# A minibinder against the ribonuclease VapC

The target is VapC from Pseudomonadota: MFYLDTSFVTPLLLTEPSSTDVEAYLGQLPAGSLYISHWTALELASVVAREVRMKRLSVVHANTVLVEFDSLVTDSLNVLMPTIGDFGLAREYVEHFAAGLRGGDALHLAIAANHGARKILTLDAGFIAAGNQLKLPVTRGIKP

The starting binder is: MSEEERERLREALKFLGQVMLQLRLYRRGHVEESDLSDEQKEELYDRLDDLYDAVQELYDSIAELGGDYEDPREEVRERIEEFEELMERFAGD

Modelled complex:
Amino acid sequence: MFYLDTSFVTPLLLTEPSSTDVEAYLGQLPAGSLYISHWTALELASVVAREVRMKRLSVVHANTVLVEFDSLVTDSLNVLMPTIGDFGLAREYVEHFAAGLRGGDALHLAIAANHGARKILTLDAGFIAAGNQLKLPVTRGIKP
Amino acid sequence: MSEEERERLREALKFLGQVMLQLRLYRRGHVEESDLSDEQKEELYDRLDDLYDAVQELYDSIAELGGDYEDPREEVRERIEEFEELMERFAGD
């Protein structure tokens, strides 16, 4: 199981400098091993909404991106349901104050850890640093 | 159909859907961006198209039949492995 946070999914839907490297990486992983969560879906919508508010994305394009994401969720991605146990573990991660985790990042880590993810994939350097301090298998997977 | 059978069907279809996604990502992110010759890329595109079509046929067959299907996971992994061997040979040449 390879768990993807929102920053690792976004390049599949919005062209970014990392998009080609993310595609190559995910395409080479073991068949059927790609996982997200319903928390990822909410965050993805927030990212798209922010891009519209910042006038980097038209409403028409934003709606297209969300339809594409819904298709990935329905047809292609394994989607984990967050549990009460996941929220509890996420709180414990946040309570390791030196790690500097935000609640949303902690919830990704908790969902992934409770489901036995071999790797937790993110492009966010702060997320990687915090996950490594907690001794979780967080990695960028691709070159900066 | 029982809830267990329905869940297994859902899982099998999701697996095949993800394989189809991964094949598209491999084409765009890896084969297209490779240093291989145009002729080598064209052969890989043809093989990826054949593999994608085979996976899609399995998907459509399983979705239509419902609870009377063979688990596709091993066959699909074997076909992917054969393709990866070809890519490896091209990268070595």
């Amino acid at each position: 199981m390879f768990y993807l946070d929102t920053s690792f999914v976004t390049p599949l839907l919005l062209t970014e400098p990392s998009s080609t490297d993310v595609e190559a990486y995910l395409g080479q992983l073991p068949a059927g091993s790609l996982y997200i969560s319903h928390w990822t879906a909410l965050e993805l919508a927030s990212v798209v909404a922010r891009e519209v508010r910042m006038k980097r994305l038209s409403v028409v394009h934003a709606n297209t991106v969300l339809v594409e994401f819904d298709s990935l969720v329905t047809d292609s991605l394994n989607v984990l349901m967050p549990t009460i146990g996941d929220f509890g573990l996420a709180r414990e991660y946040v309570e390791h104050f030196a790690a500097g985790l935000r609640g949303g990042d902690a919830l990704h880590l908790a969902i992934a850890a409770n489901h036995g993810a071999r790797k937790i994939l993110t492009l966010d350097a702060g997320f990687i640093a915090a996950g490594n301090q907690l001794k979780l298998p967080v990695t960028r997977g691709i070159k900066p | 159909m029982s809830e267990e059978e329905r869940e297994r069907l859902r899982e099998a279809l999701k697996f095949l859907g993800q394989v189809m996604l991964q094949l598209r990502l491999y084409r765009r992110g890896h084969v297209e961006e490779s240093d291989l010759s145009d002729e080598q890329k064209e052969e890989l595109y043809d093989r990826l198209d054949d593999l994608y079509d085979a996976v899609q046929e399995l998907y459509d067959s399983i979705a239509e039949l419902g609870g009377d299907y063979e688990d596709p996971r091993e066959e699909v992994r074997e076909r992917i492995e054969e393709f990866e061997e070809l890519m490896e040979r091209f990268a070595g040449d």

All structures and binding effects here, however plausible, are predictions rather than measurements.

## The far end of helix 1

The first mutant is L25F/H30V/I80V/A91R. Binder L25 lies against target L12, E23 and L26, and H30 against target Q28. In the binder's helix 3, I80 grazes target A31 and A91 makes no lasting contact. With these changes engineered in, the target is predicted to find the binder a tighter partner, and the mutant becomes the template for further changes.

F25 keeps the leucine's neighbors, perhaps covering this largely greasy patch more fully, and V30 reaches target A24 as well as Q28. V80 loses touch, while R91 brushes target Q28. Binder Q22 gains a hydrogen bond to the target's P30 backbone, though Y26 and R28 lose some packing. No single change can take the credit.

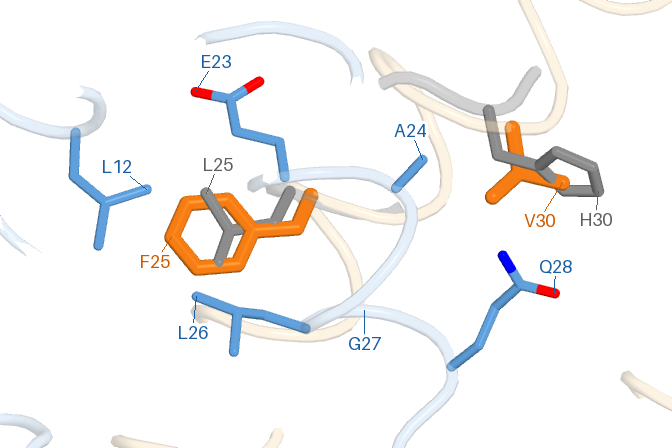
L25F and H30V near target L12, E23, A24, L26 and Q28, with old side chains gray, new ones orange and target residues blue. Here and below, any dashes link polar atoms that lie close in one sampled model; the text counts only contacts that most of the models share.

F25Y/V30P revisits the ring on target L12 and L26 and the valine on target A24 and Q28. The model returns severely impaired binding, with no reliable placement of the binder. The added hydroxyl may be buried without a partner, and proline, lacking an amide hydrogen, may distort the helix.

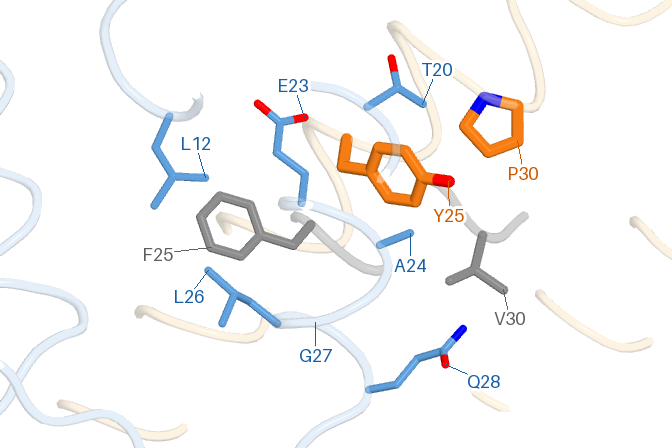
F25Y and V30P near target L12, A24, L26 and Q28.

In L21H/R77I, the old leucine rests on target L72 and S76, and the arginine hydrogen-bonds from helix 3 to the target's A31 backbone. The computed verdict is greatly reduced binding, without a convincing complex. Histidine is probably too polar for that leucine contact, and isoleucine cannot replace the hydrogen bond.

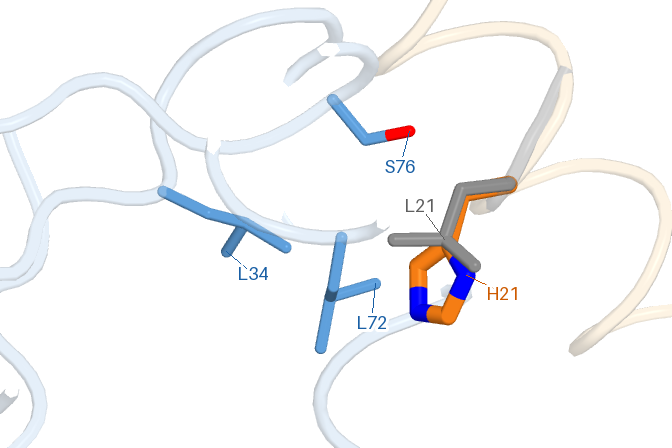
L21H, overlaid on the template's pose, near target L34, L72 and S76.

Next is K14R/F25Y/Y26F/R73K. Binder K14 donates hydrogen bonds to the backbone of target V73 and L77, F25 covers the leucine patch, Y26 leans on target Q28, and R73 has no stable contact. When you put these in, predicted affinity falls sharply and the binding mode becomes uncertain. The changes look conservative, but F25Y recurs, and arginine's flat guanidinium may not fit where lysine's compact tip sits among carbonyls.

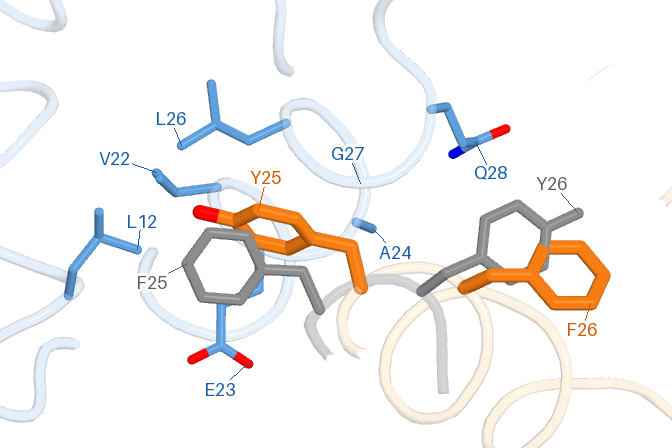
F25Y and Y26F, overlaid on the template's pose, near target L12, L26, G27 and Q28.

## The glutamines and their neighbors

In Q22T/E84I, the old glutamine hydrogen-bonds to the backbone of target L26, L29, P30 and G32, where a helix runs out into a loop. Binder E84 only skims target G27 and Q28. Calculations indicate that the pair strongly disfavors complex formation, leaving no dependable pose. Threonine is probably too short to reach that backbone, though E84I may contribute.

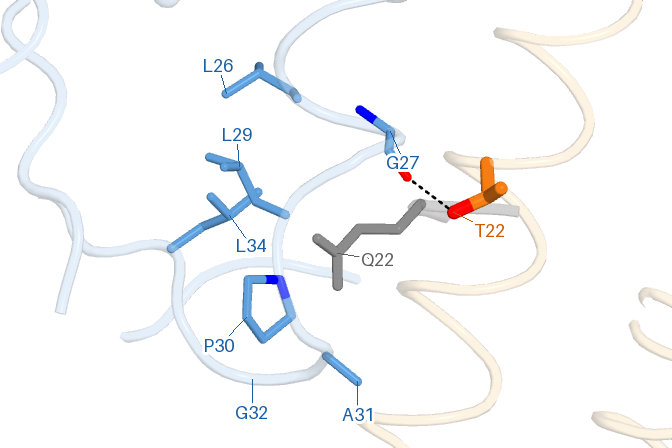
Q22T near target L26, L29, P30 and G32.

G17Y/Q18V/Q22V/E33Y alters both interface glutamines. Binder Q18 bonds to the backbone of target G32, S33, L34 and S76, as Q22 does along the neighboring stretch. G17 makes a main-chain hydrogen bond to target S76, and the loop residue E33 touches target T20. After these changes, the binder is expected to bind far more loosely, with no clear pose. Valine side chains cannot hydrogen-bond, and tyrosine may crowd the close approach that glycine allows.

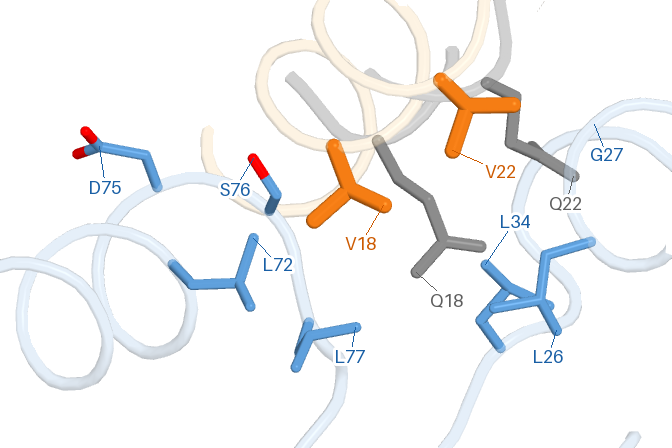
Q18V and Q22V, overlaid on the template's pose, near target L26, L34 and S76.

L13F/K14T/F15W/G29T replaces the lysine bonded to target V73 and L77, and the phenylalanine lying over target A31 and G32. Binder L13 just reaches target D75, and G29 just reaches target T20 and A24. Given these changes, the target should, by prediction, find the binder a much looser partner, and no trustworthy complex emerges. Threonine lacks lysine's reach and charge, and tryptophan may be too bulky against the loop.

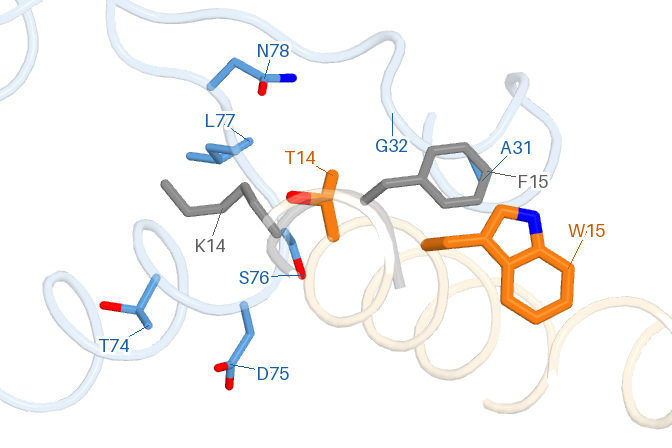
K14T and F15W near target A31, G32, S76 and L77.

## Around the target's leucine patch

F25R/Y26Q removes neighboring rings, one on target L12, E23 and L26, the other on target Q28. The model gives heavily impaired binding and cannot settle on a pose. Arginine might in principle pair with target E23, but its charge probably suits the leucines poorly.

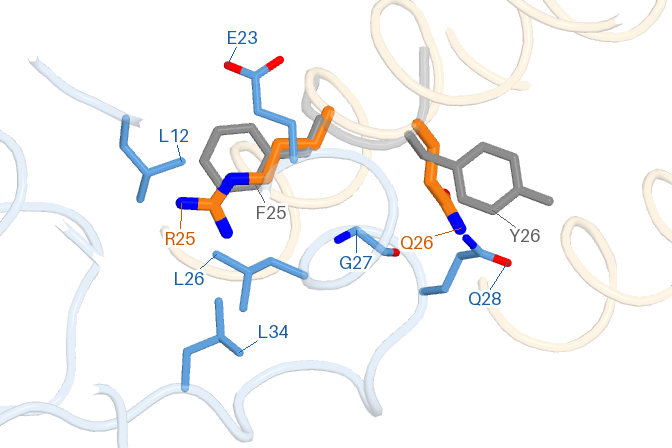
F25R and Y26Q, overlaid on the template's pose, near target L12, E23, L26 and Q28.

Q22K/F25A/G29E/E33D changes the glutamine holding the target's L26 to G32 backbone, the ring on the leucine patch, and two residues near target T20. The predicted verdict is much reduced binding, with the binder's position unresolved. Alanine would leave the patch uncovered, and lysine can donate hydrogen bonds but cannot also accept them as an amide does.

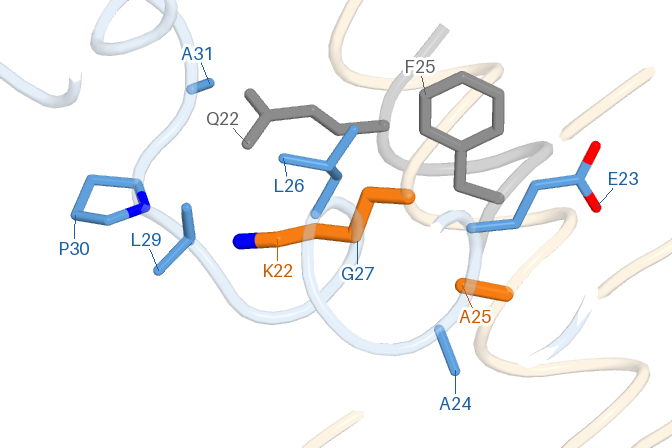
Q22K and F25A near target E23, L26, L29 and P30.

K14R/Q18S/Q22I/F25P replaces the helix 1 side chains that bond to target backbone, along with the ring on target L12 and L26. With these in place, computed affinity drops steeply and no credible pose remains. Serine is short, isoleucine nonpolar and proline a helix breaker, so several explanations compete.

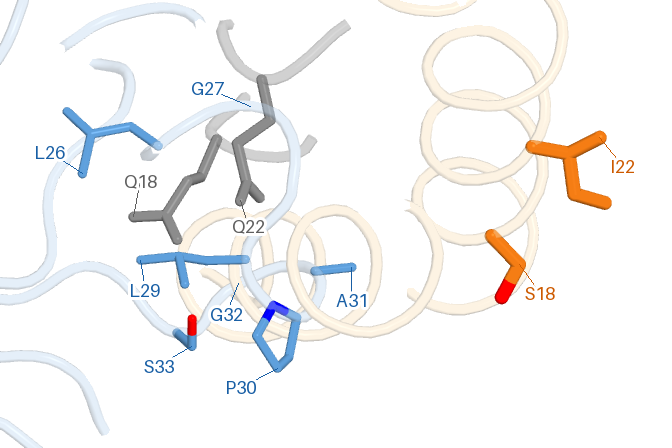
Q18S and Q22I, overlaid on the template's pose, near target L26, L29, G32 and S33.

In V19M/F25N/E33Y/R91N, the substantial contacts at stake are F25 on the leucine patch and E33 on target T20. Binder V19 and R91 merely brush target A31 and Q28, respectively. Calculations suggest that this set strongly disfavors the complex, again without a well-defined pose. Small, polar asparagine at 25 is the likeliest cause, consistent with that site preferring a sizeable hydrocarbon.

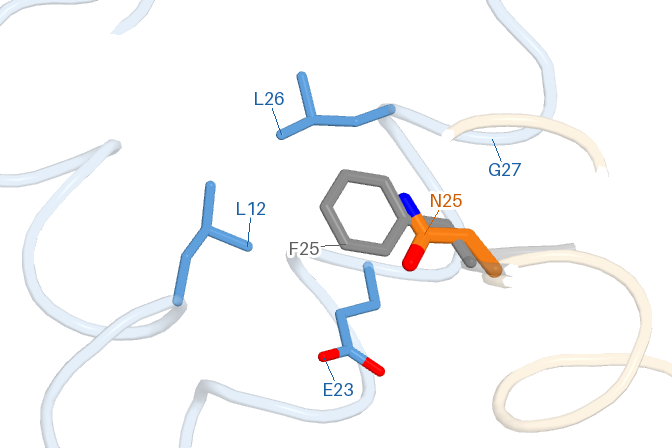
F25N, overlaid on the template's pose, near target L12, E23 and L26.

## Around target S76

K14R/Q18N/Y26F/E74R changes the lysine and glutamine that bond to backbone around target S76, the tyrosine on target Q28, and a helix 3 glutamate with no lasting contact. Afterwards, the binder likely binds far more loosely in the model, and its placement is doubtful. Asparagine keeps the amide but is a methylene shorter, perhaps too short to bridge target L34 and S76. K14R and Y26F remain suspects too.

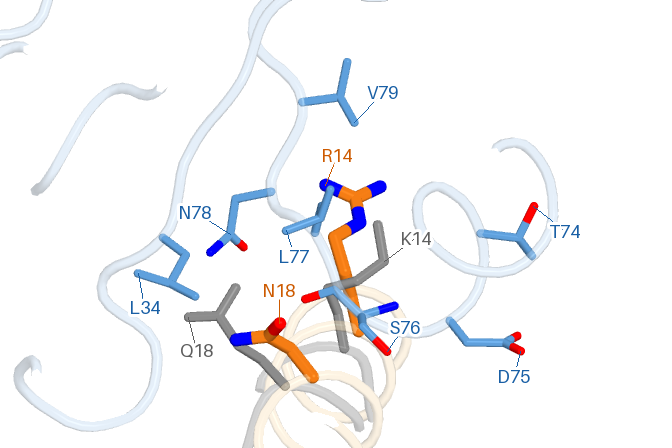
Q18N and K14R, overlaid on the template's pose, near target L34, S76 and L77.

In K14Y/G17R/E33Q/R77A, the old lysine bonds to target V73 and L77, the glycine to S76 and the arginine to A31, while the glutamate touches target T20. The target is predicted to find this mutant a far looser partner.

Here the new contacts can be read. Y14 only grazes target S76, L77 and N78, and A77 loses contact. R17 forms a salt bridge with target D75 but gives up the bond to S76, on which binder Q18 also stops packing. Q33 stays on target T20, and R28 regains packing on target E23. A surface salt bridge apparently cannot repay the lost backbone hydrogen bonds.

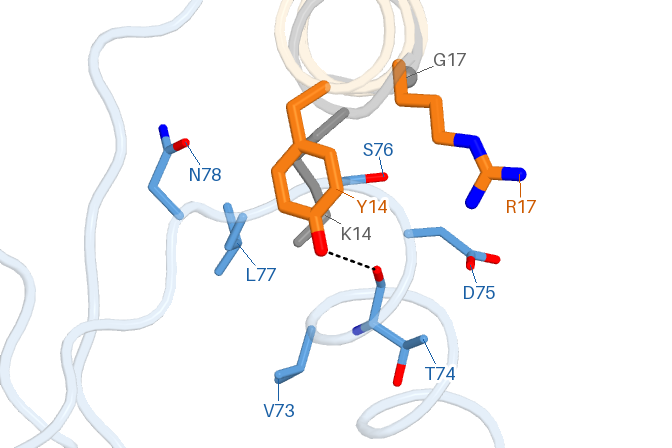
K14Y and G17R near target V73, D75, S76 and L77.

L13K/Q18R replaces a leucine at the fringe of target D75 and the glutamine that bridges target G32, S33, L34 and S76. The model reports badly impaired binding and no secure pose. Arginine is longer than glutamine and only donates hydrogen bonds. Taken with the valine, serine and asparagine mutants, this suggests that both length and amide chemistry matter at 18.

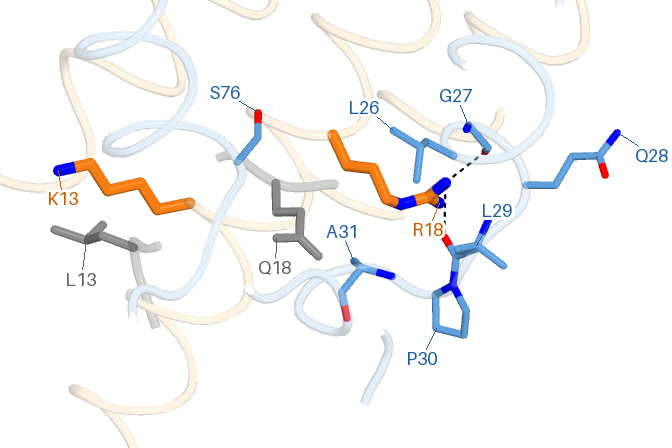
Q18R and L13K near target L29, P30, A31 and S76.

## Around target G27 and Q28

In V31I/E84H, the old valine has no stable target contact, and the helix 3 glutamate skims target G27 and Q28. The computed verdict is improved binding, and this mutant becomes the template.

H84 hydrogen-bonds to the target's G27 backbone and packs against Q28. Histidine can donate to a carbonyl, as a charged glutamate cannot, which plausibly explains the gain. Binder V19 now rests on target A31, and Y26 recovers target G27. I31 still makes no lasting contact, though an indirect effect cannot be excluded.

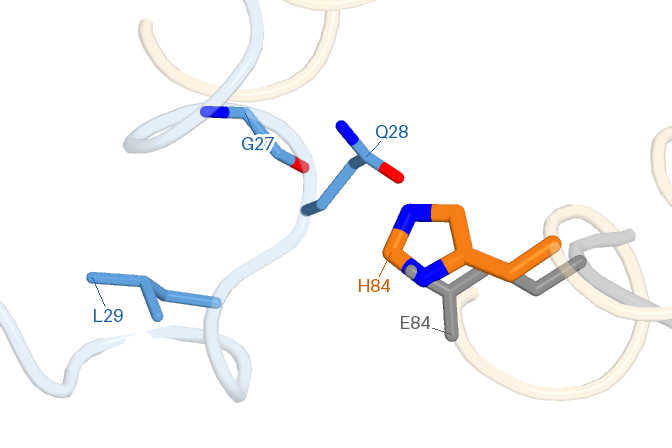
E84H near target G27, Q28 and L29.

V19Y/Y26S/R28I/R77I replaces the valine on target A31, the tyrosine on target G27 and Q28, and the arginine salt-bridged to target E23. Binder R77 by now only brushes target A31. When you put these in, expected affinity falls a long way and the pose becomes unreliable. Losing both the ring and the ion pair could account for that, as could crowding by Y19.

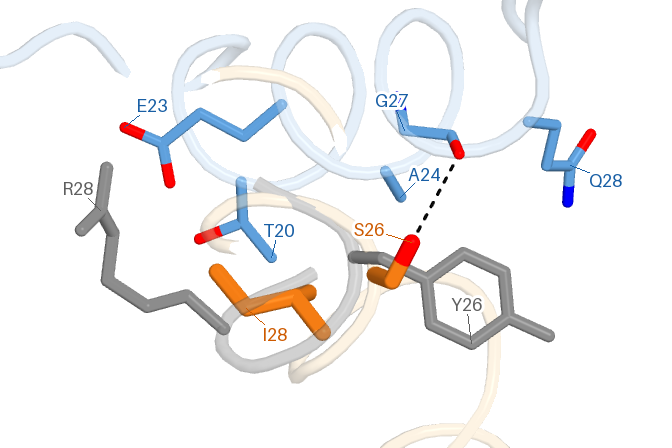
Y26S and R28I near target E23, G27 and Q28.

## What VapC wants from a binder

The best design carries L25F/H30V/V31I/I80V/E84H/A91R, and is predicted to bind better than the start, through a confidently modelled interface.

Its sequence is: MSEEERERLREALKFLGQVMLQLRFYRRGVIEESDLSDEQKEELYDRLDDLYDAVQELYDSIAELGGDYEDPREEVRERVEEFHELMERFRGD

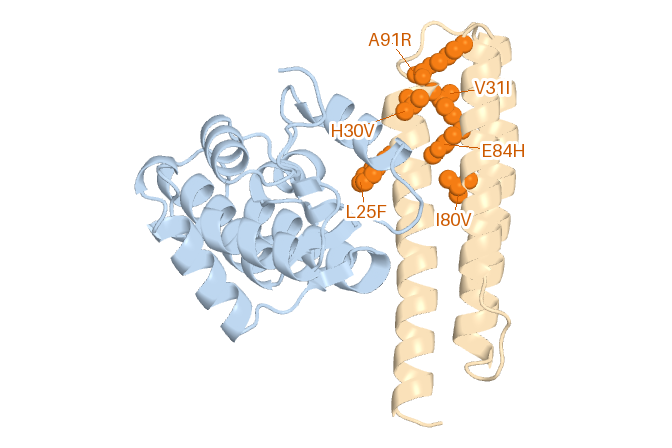
The final complex, with the target pale blue, the binder pale orange and side chains that differ from the start as orange spheres.

The predictions favor a helix that satisfies the target's exposed backbone, with lysine at binder position 14, glutamines at 18 and 22, and glycine at 17 for a close approach to target S76. Beside these, they favor nonpolar packing: L21 on target L72, F25 on target L12 and L26, F15 and V19 on target A31, and V30 on target A24. At the rim, binder Y26 covers target G27 and Q28, R28 pairs with target E23, and H84 offers a donor to the G27 backbone.

They disfavor changing the length or chemistry of the residues at 14, 18 and 22, adding bulk at 17, putting polar groups at 21 or 25, shrinking 25, and introducing proline into helix 1. Every mutant combines changes, so these preferences are inferences, best supported at 14, 18, 22 and 25, where varied replacements all accompany large predicted losses.